# Nanobody variants against an orphan protein from Gammaproteobacteria

Target, an orphan protein from Gammaproteobacteria: MKIELKLLIIFCTCYALPSHAWWLVSTNTTAALTSANADVSDKAHNEWLTKRFSKQHQQLMPIVAVADMFFSCNQVRASDKVDYKLNYLITEMDKNILAEKLAACLAEDSMKSDVALNFGLFGCFHQQLAHLSKVEREQKMLLVKKSVSALSREERQKSFTQCVTQQSIHYLK

Starting nanobody (VHH), numbered sequentially along the chain: QLQLVESGGGLVQAGGSMRLSCAASRNIFLFIVGWHRQAPGKQRELVAKISVVSPDYADSVKGRFTISRDNTKNTVYLQMNSLKVEDTAVYYCAAYLDADSPDYWGQGTQVTVSS

The predicted pose of the binder on its target:
């Protein structure tokens, strides 16, 4: 609960700060070490990345969460005519512009709302399923939507934080 | 609010196979669901877990165990092949919403592998 609430609160209070965190990730030379550990096992590699880049990981998570919310919101509400790819929103778009686009897409719904939380969940899991065929991903996304409606807000906050945690590791490289 | 009930344990000869089931009282599709085991005198260890995305396995069971799920039944399975005596343990199902620790546990099912 507190971690998920902290994540949402950080999004609202840290708009001026997140643009700086993006530069820290790109200047770290440890990315070369992670490529040298191209072992199959997966979870050990991810745990190593998280420990080594814990500050950058924590700073990146709010950016990823806002991107997930806007990506999914724009798919539903078409607030912007551009069909943005999620990787572009996370890695290339100016963080202040991204935050403004989310606010515009949400309209009267705040970033702390259930609506924004649900958009975030849909965006995050949509990317996590990108390895599947289009048909399989669409089928699983129906299960995501059904499952989200069955979770309490506290459970949805934990699920979103967990999903963003895993999603953000991808961008530490 | 979430109940997990394991079944399918029992006695099996080394080299044999067994399938464990973890039935959930409600939809667990968005949970990470894991199988843990505890052998006598040892600490509980993660054996396998499955997320929305993909499964993951401990090195000691990789290639022998397969985790899967049936979302229509809210059930997660552990297929255990090529069983060894060292696989003897109580097997627990767990569901995660917090990355650091499981939120919900089942009561466990005994698996005994005889030589």

All structures and outcomes below were computed, and none was measured.

## 1. F29A

The predicted interface after F29A was far less stable than that of the starting design, which remained the incumbent. In the binder's CDR1, F29 had rested on target L143, V144 and S147. The alanine variant could not be placed reliably, probably because a methyl group covered too little of this largely hydrophobic patch.

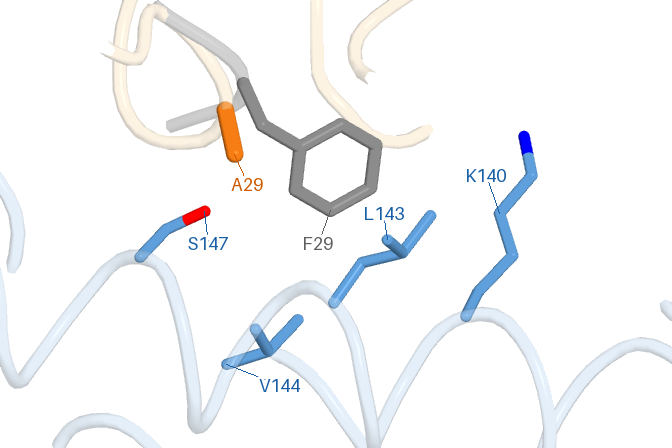
F29A overlaid on the earlier pose near target L143, V144 and S147, with the old side chain gray, the new one orange and target residues blue. In every panel, a dashed line is a polar contact in that particular model; some don't hold up in repeat predictions, and the text doesn't count them.

## 2. V53T

Under V53T, predicted affinity hardly moved, and the mutation was not kept. Threonine preserved this CDR2 position's contact with target Q128 and added H131, while binder Y104 gained a hydrogen bond to target E155 in a shifted pose. The extra contacts brought no clear benefit.

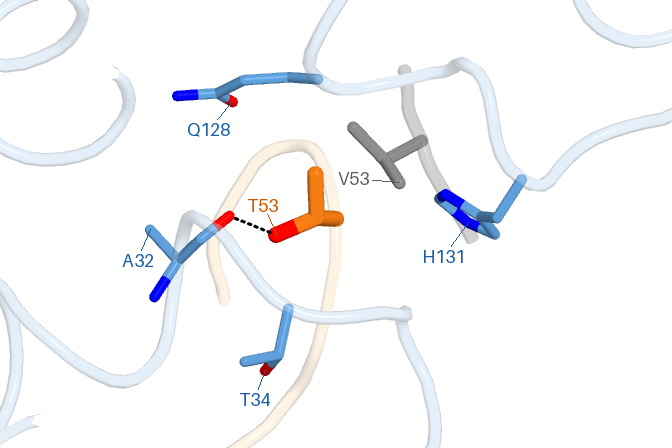
V53T beside target Q128 and H131.

## 3. Y96G/A99Y

Against the incumbent, Y96G/A99Y was predicted to give a better binder, and both CDR3 mutations were carried forward. Y99 retained alanine's backbone hydrogen bond to target Q162 and also packed against that residue. Position 96 had no steady target contact before or after. The added packing may have helped, but glycine could also have reshaped the loop as the pose shifted.

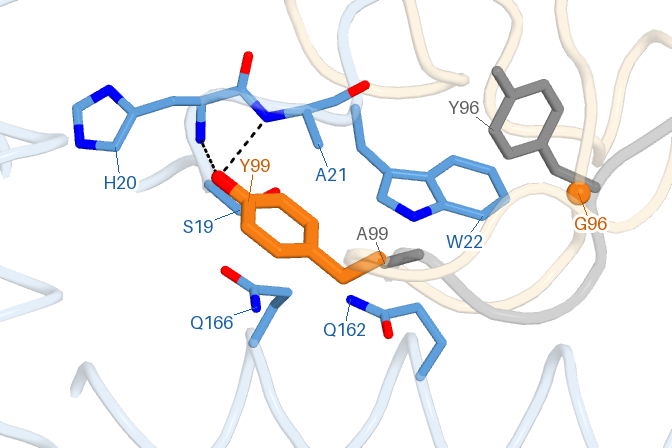
Y96G/A99Y with target W22, Q162 and Q166.

## 4. V53F/L97K

V53F/L97K seemed to hurt predicted binding badly and was dropped. Binder V53 had touched target Q128, and L97 in CDR3 had lain against target E155 and K158. The variant had no dependable pose. Crowding by phenylalanine and repulsion between the new lysine and K158 were both possible causes.

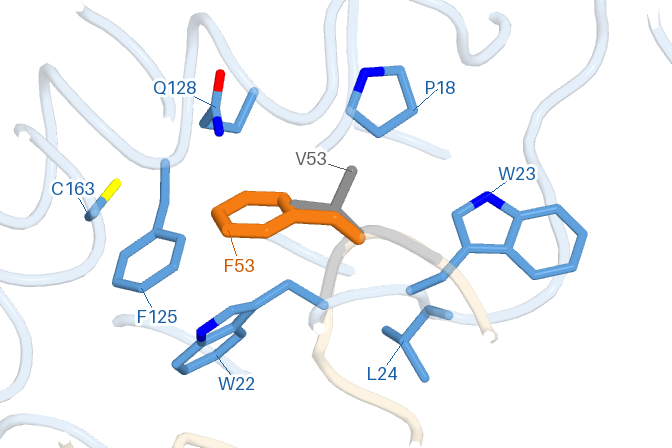
V53F overlaid on the earlier pose near target W23, F125 and Q128.

## 5. F29I/I50L

The call for F29I/I50L was that predicted binding was sharply down, so the incumbent stayed. I29 kept target L143 and V144 but exchanged S147 for K140. Binder N27's hydrogen bond moved from target S147 to the L143 backbone, and binder L97 lost target K158. Isoleucine may have seated CDR1 differently, although an indirect effect from CDR2 position 50, which had no steady target contact in either form, could not be excluded.

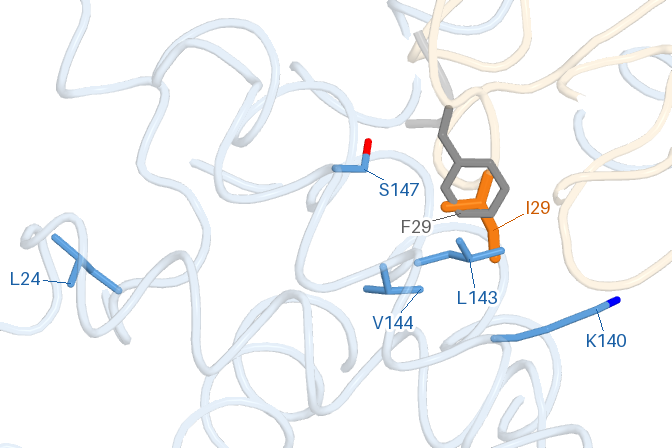
F29I beside target K140, L143, V144 and S147.

## 6. F29R/L30V

For F29R/L30V, modelled binding was greatly weakened relative to the incumbent, and neither mutation was kept. Next to F29, binder L30 had nestled among target F125, V144, S147, V148 and L151. No trustworthy pose emerged. Putting a charge on this greasy surface while shortening the neighboring side chain plausibly undermined the CDR1 anchor.

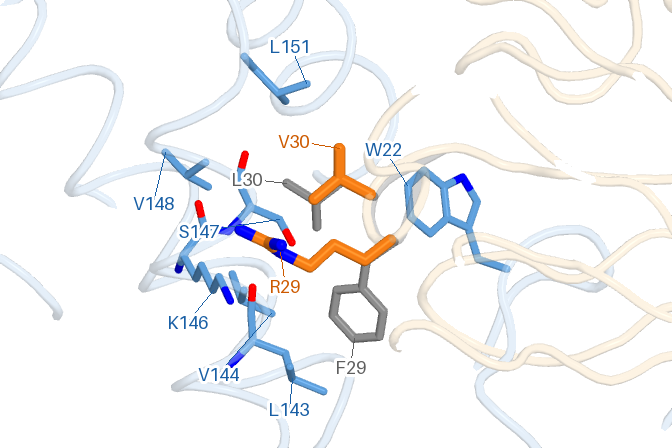
F29R/L30V overlaid on the earlier pose near target L143, V144, V148 and L151.

## 7. F31P/D103P

After F31P/D103P, the computed interface was far less stable, and the pair was rejected. F31 in CDR1 had leaned on target L151, while D103 in CDR3 had formed a salt bridge with target K158. The variant could not be positioned with confidence. Proline restricts the backbone and lacks an amide hydrogen, but this trial alone could not show which substitution mattered.

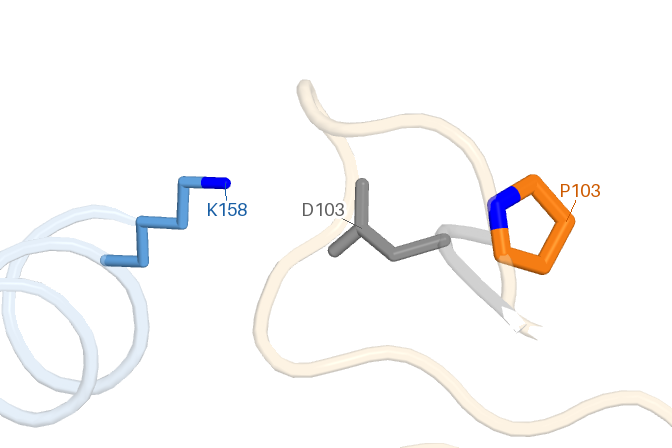
D103P overlaid on the earlier pose near target K158.

## 8. N27Y/F31V

Under N27Y/F31V, predicted affinity fell steeply, leaving the incumbent in place. In CDR1, Y27 lay against target L143, K146 and S147 without asparagine's hydrogen bond to S147, and V31 only grazed target L151. Binder F29, L30 and I32 lost target S147, V148 and Q162, respectively, suggesting a poorer fit along the loop. A new hydrogen bond from binder Y104 to target E155 did not compensate.

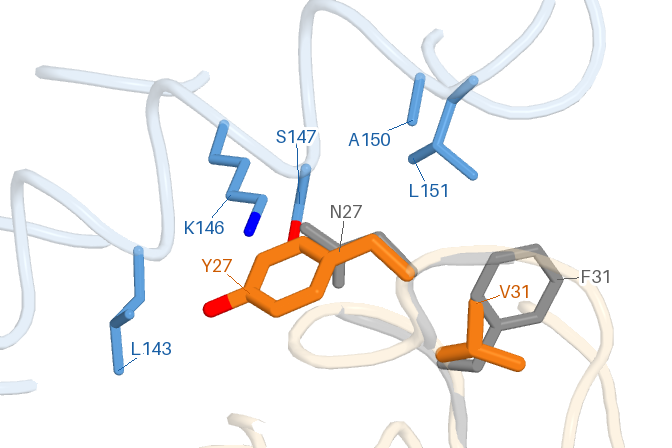
N27Y/F31V near target L143, S147 and L151, with the old binder overlaid on the new pose.

## 9. V52M

Compared with the incumbent, V52M was predicted to make a poorer binder and was discarded. Methionine kept this CDR2 position's contacts with target F125 and L129 and reached V144 as well. The pose shifted, perhaps to accommodate the longer chain, but the contacts alone did not explain the loss.

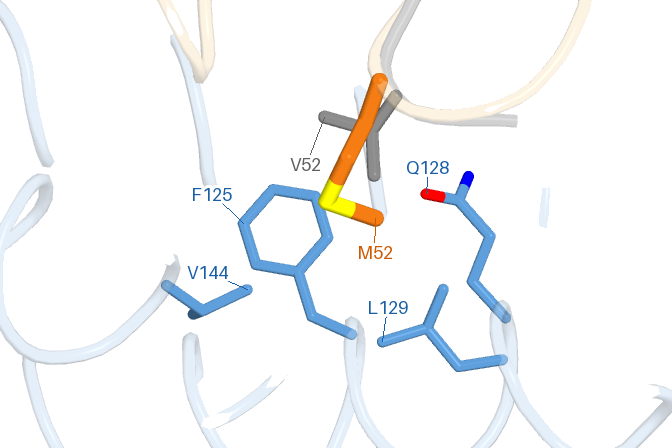
V52M near target F125, L129 and V144, with the old binder overlaid on the new pose.

## 10. R26H/P55R

R26H/P55R appeared to harm modelled binding severely and was not adopted. R26 in CDR1 had formed a salt bridge with target E155, whereas the shorter, mostly neutral histidine made no lasting contact. Position 55 in CDR2 had no steady target partner as proline or arginine. The binder took a different pose, possibly through losing the charge pair.

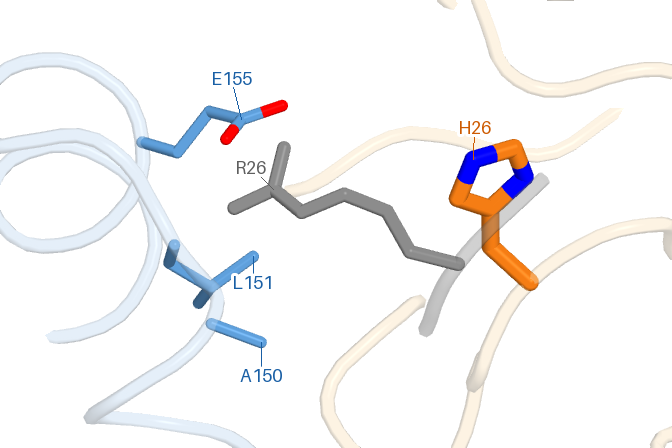
R26H near target A150, L151 and E155.

## 11. P55W

The call for P55W was that predicted binding was about flat, so proline stayed. Neither residue engaged the target consistently, and binder L97 lost target K158 in a shifted pose at little apparent cost. This tolerance pointed toward R26H as the likelier cause in trial 10.

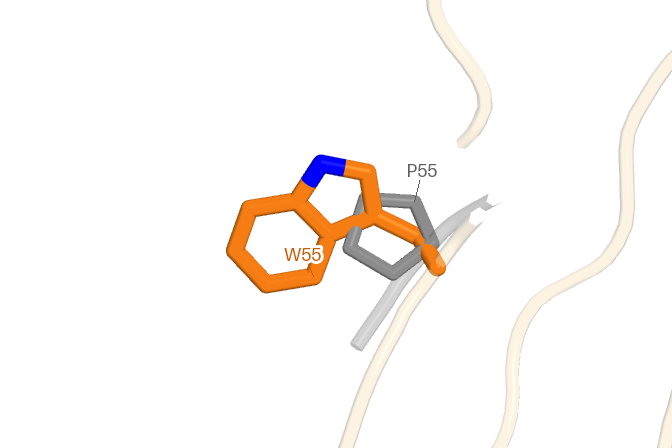
P55W with the old binder overlaid on the new pose and no target residue close enough to draw.

## 12. R26Y/P55Y

With R26Y/P55Y, expected binding was much weaker than the incumbent's, and both mutations were dropped. Y26 replaced the salt bridge to target E155 with a hydrogen bond, while Y55 found no steady partner. Binder L97 gained target S159, and binder F29 lost target S147. Together with trials 10 and 11, this suggested that position 26 needed its charge, although it was never mutated alone.

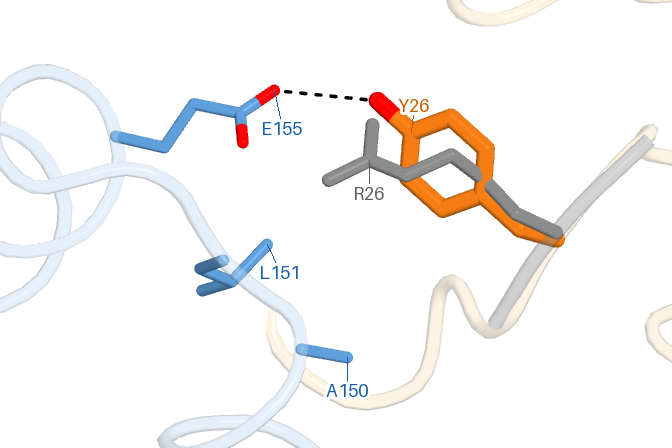
R26Y near target A150, L151 and E155.

## 13. S54W/L97I

The modelled interface after S54W/L97I was less stable, and the incumbent stood. In CDR2, W54 reached target H131, where serine had made no steady contact. I97 kept target E155 and K158 and added S159, but binder I32 lost target Q162. The accompanying pose shift may have cost more than the new contacts supplied.

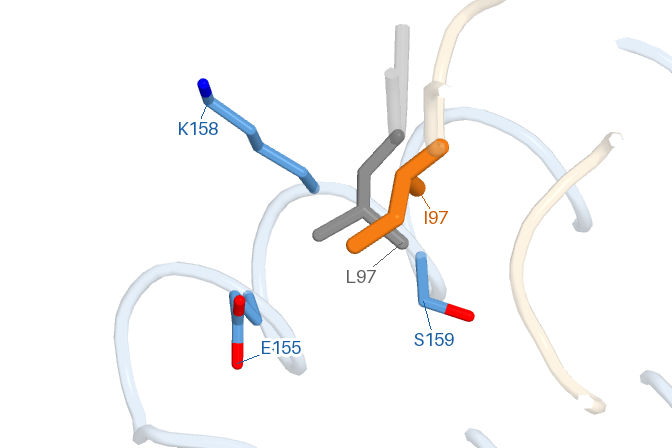
L97I beside target E155, K158 and S159.

## 14. D103P

Under D103P, predicted affinity moved upward, and the variant became the incumbent. Proline gave up the salt bridge to target K158 and settled against target W22 and W23. In the shifted pose, binder framework residue H36 hydrogen-bonded to the W22 backbone, and framework L46 met target W23 and L24. Binder I32 lost target Q162, and binder L97 lost K158.

Covering the tryptophans and recruiting the framework apparently outweighed those losses. Because trial 7 began from the same incumbent, this result implicated F31P in that decline.

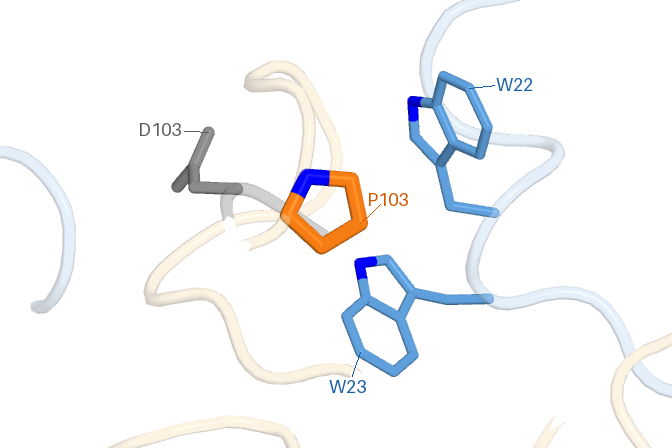
D103P beside target W22 and W23, with the old binder overlaid on the new pose.

## 15. V53L

Against the new incumbent, V53L was predicted to leave binding essentially unchanged and was not retained. Binder V53 now only brushed target Q128, L129, H131 and K140, while leucine packed against Q128. As with threonine, a modest change at this apparently peripheral position made little difference.

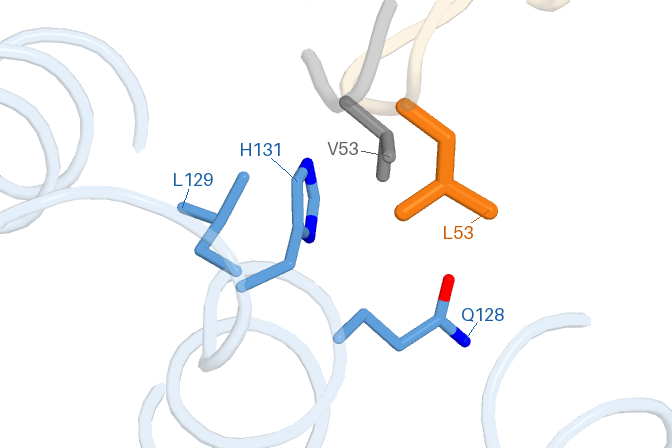
V53L near target Q128, L129 and H131.

## 16. L30T/V53K

L30T/V53K seemed very damaging to predicted binding and was rejected. No reliable pose was found. Threonine put a shorter, polar side chain where binder L30 had filled the site around target F125, V144, V148 and L151. That was a plausible cause, though lysine at the lightly engaged position 53, near target K140, may have contributed.

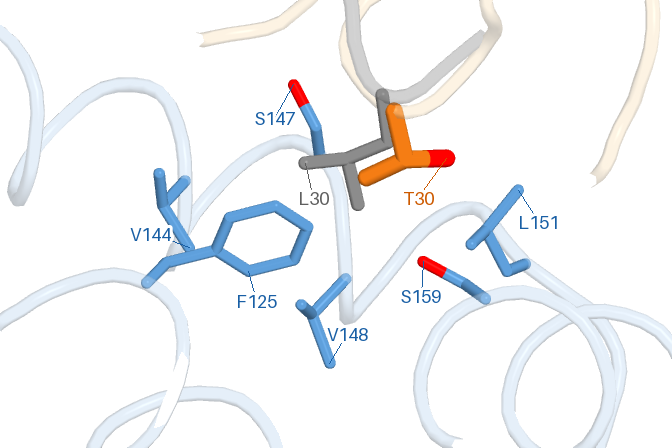
L30T overlaid on the earlier pose among target F125, V144, V148 and L151.

## 17. D56S/P103D

The call for D56S/P103D was that computed binding was down, and the incumbent was kept. D56 in CDR2 had skimmed target V25, whereas serine made no steady contact. D103 restored the salt bridge to target K158 in place of the tryptophan packing. Binder H36 lost its hydrogen bond to target W22, and binder L46 lost target L24 and V25. This mirrored trial 14, although a contribution from D56S remained possible.

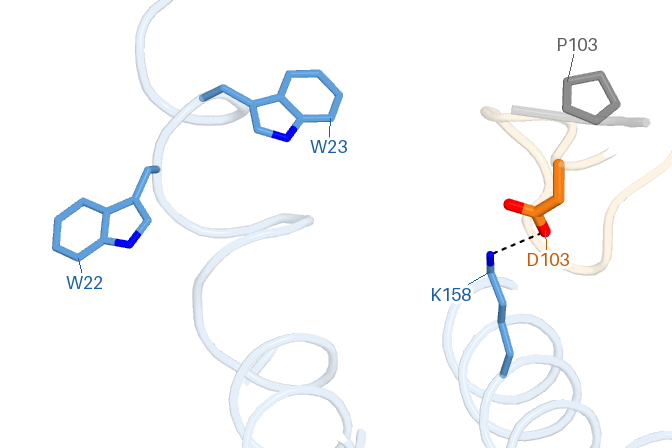
P103D with target W22, W23 and K158.

## The best design

The best design came from trial 14 and carried Y96G/A99Y/D103P. It was predicted to bind far better than the start, with a confidently modelled interface.

Its sequence: QLQLVESGGGLVQAGGSMRLSCAASRNIFLFIVGWHRQAPGKQRELVAKISVVSPDYADSVKGRFTISRDNTKNTVYLQMNSLKVEDTAVYYCAAGLDYDSPPYWGQGTQVTVSS

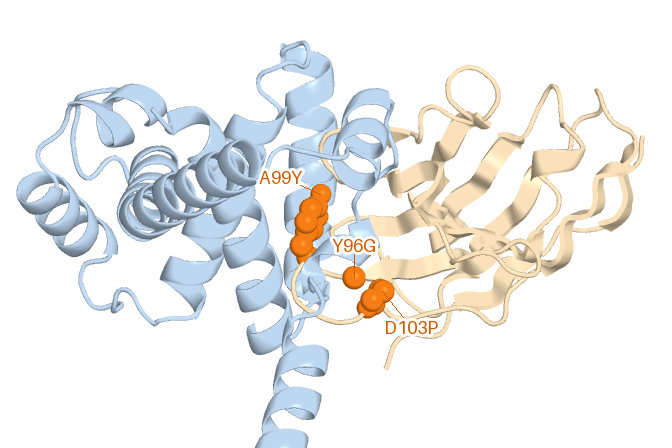
The whole final complex, with the target pale blue, the binder pale orange and the side chains that differ from the start as orange spheres.

## What this target wants from a binder

The predictions favored a hydrophobic CDR1 anchor: an aromatic F29 over target L143 and V144, and L30 among target F125, V144, V148 and L151. Around it, they favored a positive R26 facing target E155, N27 hydrogen-bonding to target S147, and phenylalanine at 31. Only position 29 among these was tested alone.

Elsewhere, the preferred binder had a compact V52 against target F125 and L129, L97 against E155, and Y99, introduced with G96, against Q162. At binder position 103, proline on target W22 and W23, supported by framework H36 and L46, was favored over a salt-bridging aspartate.

The predictions argued against small or polar residues at binder positions 29 and 30, loss of the charge at 26, proline at 31 and methionine at 52. Threonine or leucine at 53 and tryptophan at 55 were tolerated without gain, and extra contacts alone were a poor guide to predicted binding.